The target is the bacterial enzyme UDP-4-amino-4,6-dideoxy-N-acetyl-beta-L-altrosamine N-acetyltransferase.

Target sequence: MIRREAYRLRPVMSGDLEMLLTWRNAPHVRRWMFTTHLISREEHQAWHEQLQGSESTQVLIFECSGEPLGVVQFADIRRDLGCCSWGFYLAAAEPPRGTGTKLGVLALDYAFDGLDVRALRAQVLIGNERSLAFHRKLGFREEEALVQRVLEDGRRENVKVLELLRDHWHRSKERVERSAFGKEGR

Starting minibinder sequence: MDEAIEEMREFAERKGLEFSIEVDDDYIRVRFKSPKGYAYFEFPKNPNDDKYLQMALVFFKNFFPF

Predicted complex (target, then binder):
Amino acid sequence: MIRREAYRLRPVMSGDLEMLLTWRNAPHVRRWMFTTHLISREEHQAWHEQLQGSESTQVLIFECSGEPLGVVQFADIRRDLGCCSWGFYLAAAEPPRGTGTKLGVLALDYAFDGLDVRALRAQVLIGNERSLAFHRKLGFREEEALVQRVLEDGRRENVKVLELLRDHWHRSKERVERSAFGKEGR
Amino acid sequence: MDEAIEEMREFAERKGLEFSIEVDDDYIRVRFKSPKGYAYFEFPKNPNDDKYLQMALVFFKNFFPF
Repeated sequence: MIRREAYRLRPVMSGDLEMLLTWRNAPHVRRWMFTTHLISREEHQAWHEQLQGSESTQVLIFECSGEPLGVVQFADIRRDLGCCSWGFYLAAAEPPRGTGTKLGVLALDYAFDGLDVRALRAQVLIGNERSLAFHRKLGFREEEALVQRVLEDGRRENVKVLELLRDHWHRSKERVERSAFGKEGR
Repeated sequence: MDEAIEEMREFAERKGLEFSIEVDDDYIRVRFKSPKGYAYFEFPKNPNDDKYLQMALVFFKNFFPF
């Protein structure tokens, strides 16, 4: 069993950019993004340049024993309001069981203890049942809102808005950590 | 509330989008529209209107990222 200490979140570096572009354009990642076209090298470079010095967005690489496994992004960080939003993805289409939960534990600790926000929010396409189940497992709750976008081809996409409060995470995190990193047979 | 609405108005102006807010007795509806599509965020009125307006702004930034 790989110990929790082998997993970490680290900042994106310029050496990651080619890998990130490949990951972002993979079908299993791209299909659930709001921006669905293939990302060009020029767009990707511009994105990275905008990220430098940003106070409202942070992007981190999720690793195990130095091997990159996924990406976590915190966006619209509003320390004055105590909130931000997040998004994430895993590089592998079919990662080992529990990989996403491990990312979740590290990312939530980073958000609530590192960024010191009180509320973390997510937006999930309603058809992305895996992501919805994952968020519920982490303790996110659905907000009461009707949210929809209509694309130029006429397709409608319903969006769930989810929120997790810091106090709720702190009360439940031991259970989630045990599920992610705990004893065999749990 | 006024700060979040002003931020939305500025976002719409920068992106060349139509922006509207509709308020009735029970609900607030925020809508952004462009030639490429539209989106709306509708929620019940409550003491946390500022929270939902901030969520709406994040949603619209994700729908219109450029």

All structures and binding outcomes here are predictions from computed models, not measurements.

Q: Is E42->D/Y52->K in the binder predicted to be good or bad for binding?

A: Bad. The substitutions shorten an acidic side chain on strand 3 and replace an aromatic ring on helix 2 with a positive charge. Neither the starting design nor this variant can be placed reliably on the target, so contacts cannot explain the result. The starting design remains the parent sequence.

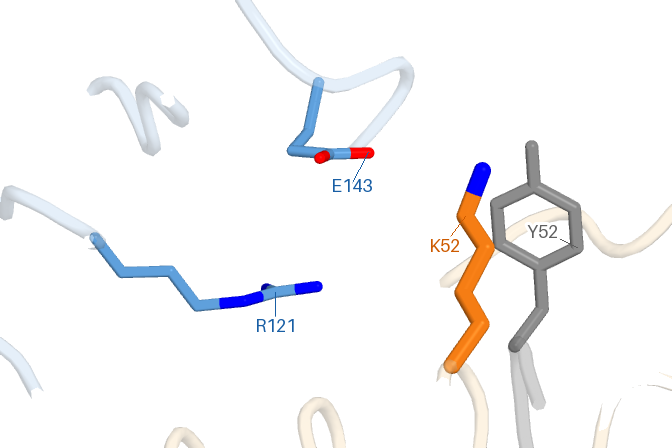
Y52->K near target R121 and E143, with the old binder laid onto the new pose; close-ups show old side chains in gray, new ones in orange and target residues in blue. Here and below, any dashes link polar atoms that lie close in one sampled model; only those that persist from model to model count as bonds in the text.

Q: Does E42->Y make the binder less effective in the model?

A: Yes, less effective. A bulky aromatic ring replaces the acid on strand 3. With the binder's placement still uncertain, no particular contact can be blamed. The substitution is dropped.

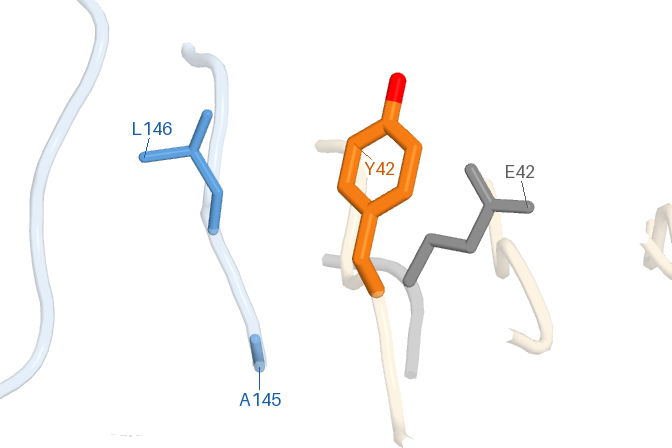
E42->Y, with target A145 and L146.

Q: Up, down, or flat: predicted binding after K51->T/Q54->I/M55->L?

A: Down. Helix 2 loses a positive charge and becomes more hydrophobic, but the binder still has no dependable position on the target. The individual effects cannot be separated, and the parent sequence stays.

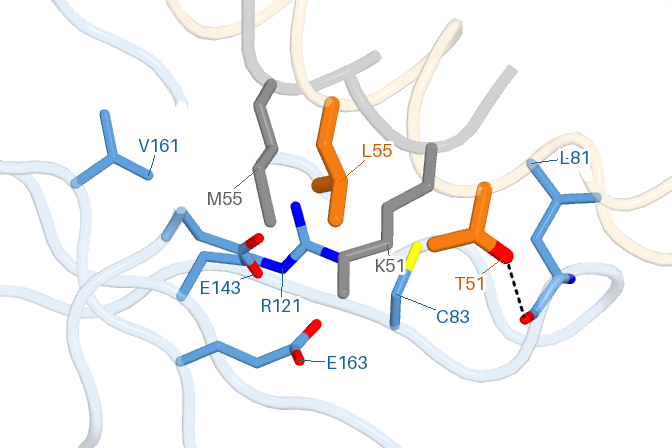
M55->L and K51->T, with target L81, C83, R121, E143, V161 and E163.

Q: Good or bad for modelled binding: K36->I/A39->M/E42->D?

A: Bad. A loop lysine turns hydrophobic, while strand 3 gains a longer side chain at 39 and a shorter acid at 42. Both variants with D42 have fared worse, but neither isolates it or offers trustworthy contacts. Nothing is kept.

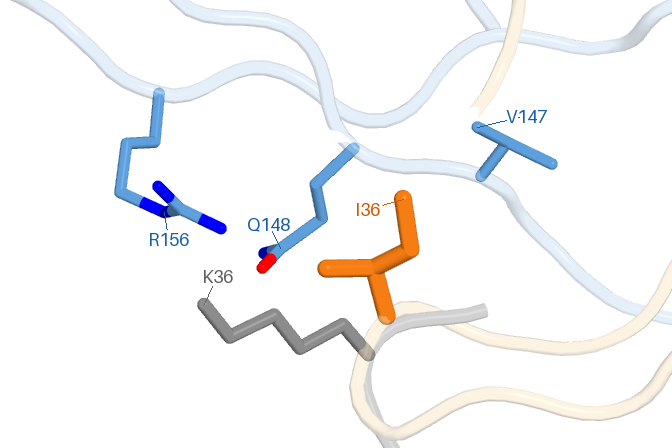
K36->I near target V147, Q148 and R156, with the old binder laid onto the new pose.

Q: Is Q54->E/F63->W/P65->R expected to render the binder less effective?

A: Yes, less effective. Helix 2 gains an acid and a larger ring, and the terminal loop trades proline for arginine. How this variant meets the target is unresolved, leaving the cause open. It is set aside.

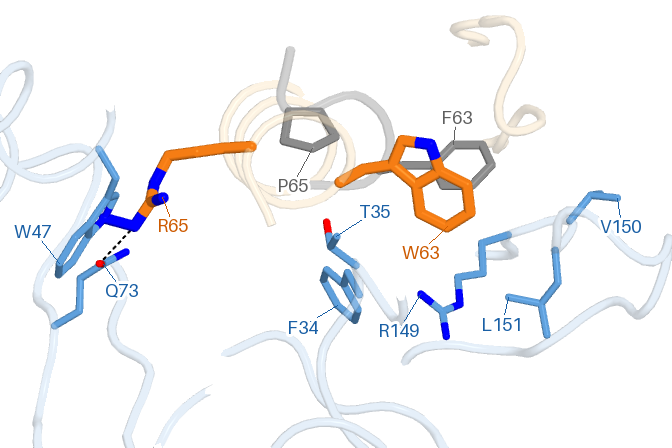
F63->W and P65->R, with target F34, T35, W47, Q73, R149, V150 and L151.

Q: Does computed binding go up, go down or stay flat after P35->K?

A: Up, by a large margin. The binder now takes a well-defined position on the target, although K35, in the loop before strand 3, only grazes target E152. Removing proline may free the backbone so that strand 3 can align with the target, and a positive charge may suit the nearby acid. This variant becomes the parent sequence.

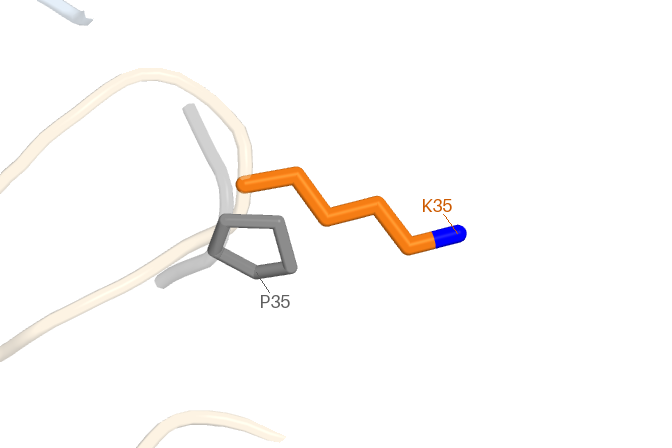
P35->K, with no target residue close enough to draw.

Q: For predicted binding, is A39->S/E42->I/F64->S good or bad?

A: Very bad. In the parent sequence, A39 rests against target R149, and loop residue F64 brushes the same arginine. Binder E42 lies against target L146, and their backbones hydrogen-bond. The variant loses its reliable placement. The serines may remove useful nonpolar surface around the arginine, though I42 could also be responsible. The parent sequence stands.

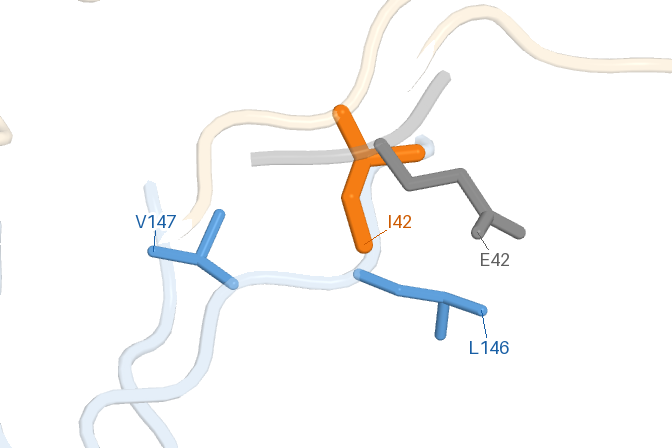
E42->I near target L146 and V147, with the variant laid onto the earlier pose.

Q: Does Q54->V/N62->L leave the binder less effective, as modelled?

A: No, more effective. On helix 2, V54 keeps the glutamine's contact with target L81, plausibly as a better hydrophobic match. Binder L62 gives up the asparagine's hydrogen bond to target D76 and settles against target A75. Elsewhere, binder F43 and F59 gain contact with target A145 and R149 respectively, while binder K61 approaches the like charge of target R78. Better nonpolar packing may outweigh the polar costs. Both substitutions carry forward, with neither credited alone.

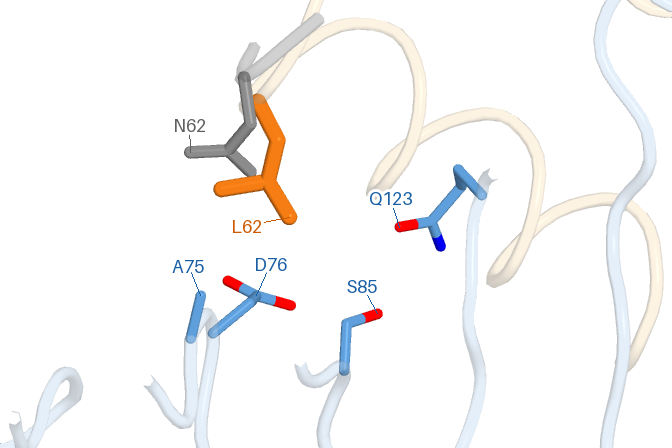
N62->L, with target A75, D76, S85 and Q123.

Q: Up, down, or flat: expected binding after M8->I/Y38->V/E42->Q?

A: Up. On strand 3, V38 and Q42 preserve the backbone hydrogen bonds and packing with target V150 and L146 respectively. Position 8, on helix 1, has no lasting target contact before or after. Binder Y40 stops packing against target L146 and Q148, and binder F59 leaves target R149, so the contacts do not explain the gain. Valine's preference for strands may help, as may shedding a negative charge near an acidic stretch of the target. All three substitutions join the parent sequence.

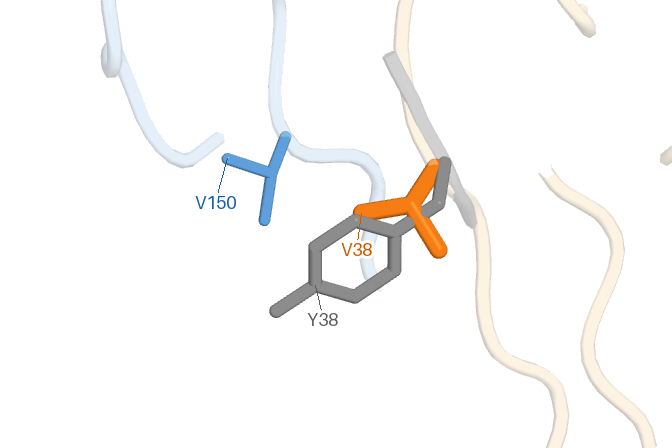
Y38->V, with target V150.

Q: Good or bad for computed binding: E6->R/S20->K/D49->A?

A: Bad. These positions, on helix 1, strand 1 and helix 2, make no persistent contact with the target in either design. Each substitution shifts the binder's charge in the positive direction, so long-range electrostatics or an effect on the fold might be involved. None is retained.

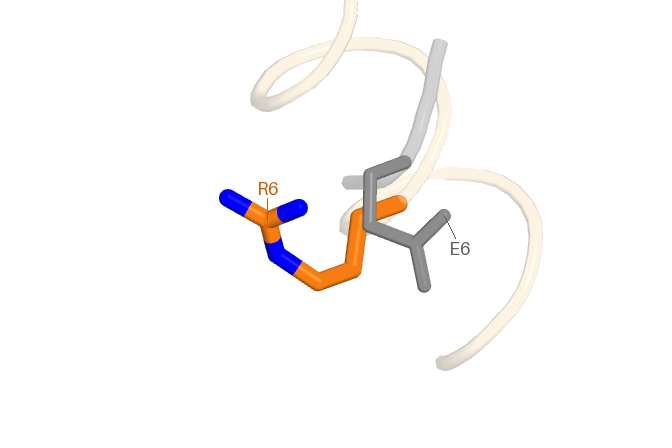
E6->R, with no target residue near enough to show.

Q: Is the binder predicted to be less effective with K35->L/Y40->S?

A: Yes, far less effective. In the parent sequence, K35 skims target E152, and Y40 on strand 3 pairs its backbone with target Q148. The variant has no clear binding position. Serine can form the same backbone bond but may support the strand less well, and leucine removes a charge near the target's acid. Both are discarded.

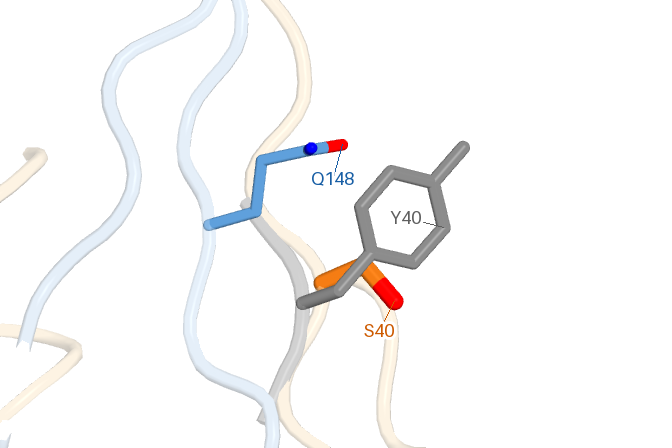
Y40->S near target Q148, with the variant laid onto the earlier pose.

Q: After P65->S/F66->N, is modelled binding up, down, or flat?

A: Down. In the binder's terminal loop, S65 loses the proline's light contact with target R149 and L151, while position 66 has no stable partner either way. Binder L62 moves from target A75 to F34 and Q123, binder A39 leaves target R149, and binder M55 gains target V161. Binder K61 also draws away from target R78. The more polar tail seems to disturb the fit well beyond itself, and the parent sequence is unchanged.

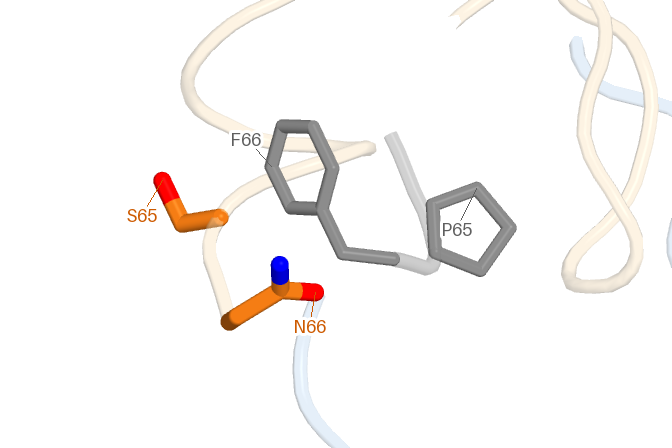
P65->S and F66->N, with the old binder laid onto the new pose and no target residue close enough to draw.

Q: Is F59->E expected to be good or bad for binding?

A: Very bad. From helix 2, F59 nestles against target V147 and V159, whereas with glutamate the binder can no longer be placed with confidence. This lone substitution probably fails because it removes hydrophobic packing and puts a charge against valines that cannot compensate for it. F59 stays.

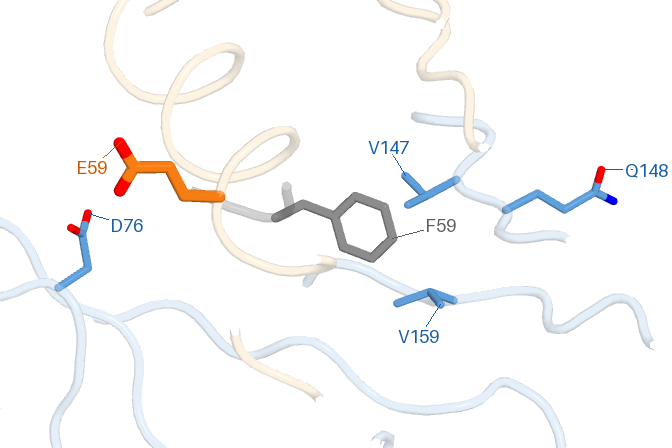
F59->E near target D76, V147, Q148 and V159, with the variant laid onto the earlier pose.

Q: Does E7->S/Y40->F/Y52->H make the modelled binder less effective?

A: Yes, far less effective. In the parent sequence, E7 on helix 1 forms a salt bridge with target R78, Y40 bonds to the backbone of target Q148, and Y52 both touches and hydrogen-bonds to target E143. No reliable arrangement emerges for the variant. Phenylalanine could keep the backbone bond, which casts suspicion on the shorter side chains at 7 and 52, but no substitution is isolated. None carries forward.

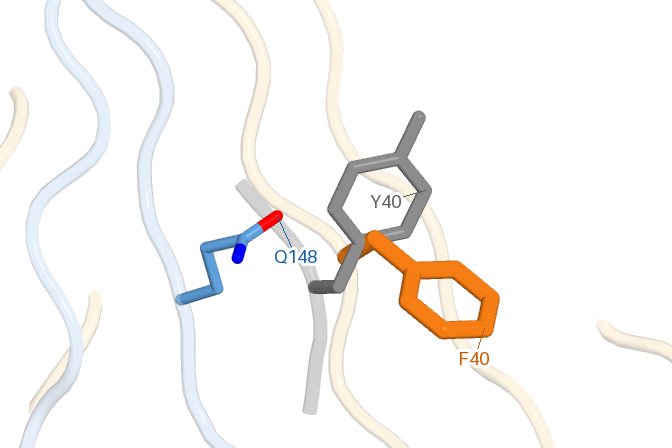
Y40->F near target Q148, with the variant laid onto the earlier pose.

Q: Up, down, or flat: predicted binding after K35->H/K61->N/F63->V?

A: Sharply down. Besides replacing the lysine near target E152, this variant alters helix 2. There, K61 forms a salt bridge with target D76, despite sitting near target R78. Binder F63 lies against target F34 and Q123 and has a backbone hydrogen bond to target R149. Asparagine lacks the charge and valine the ring's reach, which may explain why the binder's placement becomes uncertain. The parent sequence is kept.

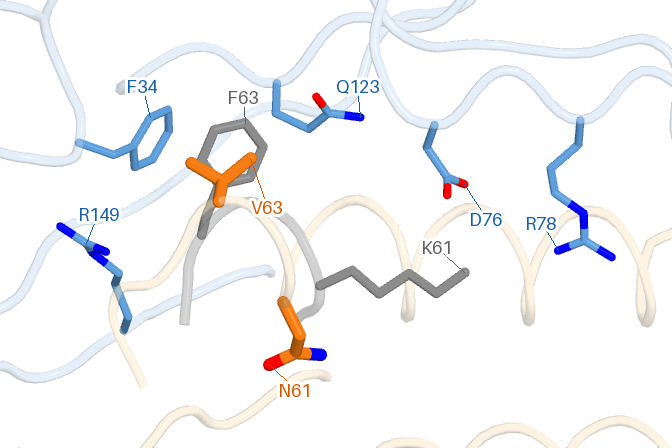
F63->V and K61->N near target F34, D76, R78, Q123 and R149, with the variant laid onto the earlier pose.

Q: Good or bad for binding in the model: K15->M?

A: Bad. Neither side chain at this helix 1 position engages the target steadily, so the effect is presumably indirect. Binder L62 again trades target A75 for F34 and Q123. Target R149 gains packing from binder F63 but loses it from A39, and binder K61 moves away from target R78. Why the substitution prompts this shift is unclear. K15 is retained.

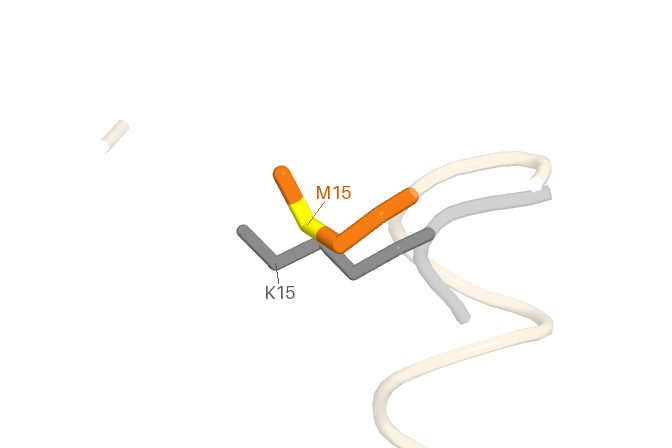
K15->M, with no target residue within drawing range.

Q: Is K35->N/K36->H predicted to render the binder less effective?

A: Yes, far less effective. Binder N35 brushes target E152 just as the lysine does. However, the backbone hydrogen bond from binder K36 to that glutamate disappears, and H36 only grazes target L151 and E152. Binder L62 shifts from target A75 to F34 and Q123, binder F63 exchanges target Q123 for packing against R149, and binder K61 leaves target R78. The altered loop may loosen the end of the strand pairing, though either substitution could be the cause. The variant is dropped.

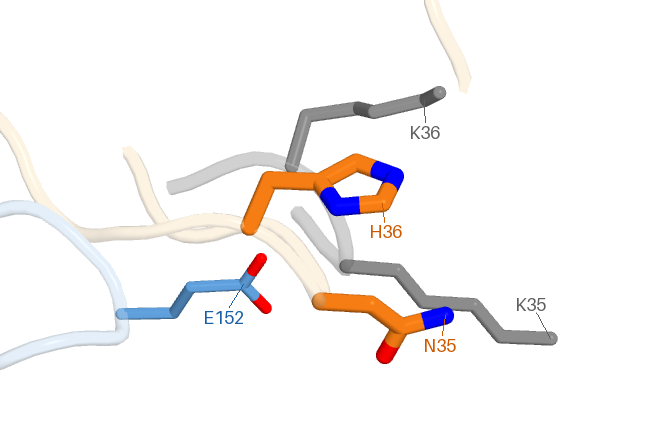
K36->H and K35->N, with target E152.

The best design carries M8->I/P35->K/Y38->V/E42->Q/Q54->V/N62->L. It has a confidently modelled interface and is predicted to bind far better than the start.

Final sequence: MDEAIEEIREFAERKGLEFSIEVDDDYIRVRFKSKKGVAYFQFPKNPNDDKYLVMALVFFKLFFPF

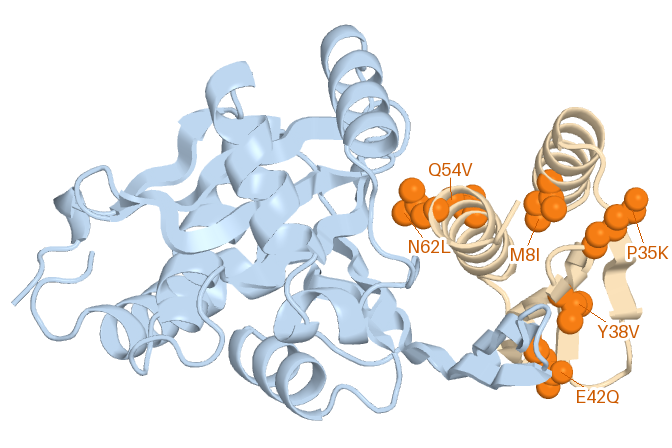
The whole final complex, with the target in pale blue, the binder in pale orange and side chains that differ from the start as orange spheres.

The predictions favor a binder that pairs a strand with the target's own, joining the backbones of binder positions 36, 38, 40 and 42 to target E152, V150, Q148 and L146 respectively. Lysine is strongly preferred to proline at binder position 35, and the best design follows it with K36, strand-forming V38, small A39, aromatic Y40 and neutral Q42.

They also favor hydrophobic side chains beside that pairing. Binder F59 against target V147 and V159 has the most direct support. Binder F41 covers target A145, V147 and V161, binder F63 meets target F34 and Q123, and the binder's aliphatic V54 and L62 meet target L81 and A75. Around these lie complementary polar groups: binder E7 with target R78, binder K51 with target E143 and E163, binder Y52 with target E143, and binder K61 with target D76.

In the binder, the predictions argue most clearly against proline at 35 and an acid at 59. With less certainty, because the substitutions came in groups, they discourage replacing the loop lysines, shrinking the aromatics at 40, 52 and 63, or removing salt bridges. Positions outside the interface need care too, since a change such as K15->M can lower predicted binding without any steady target contact of its own.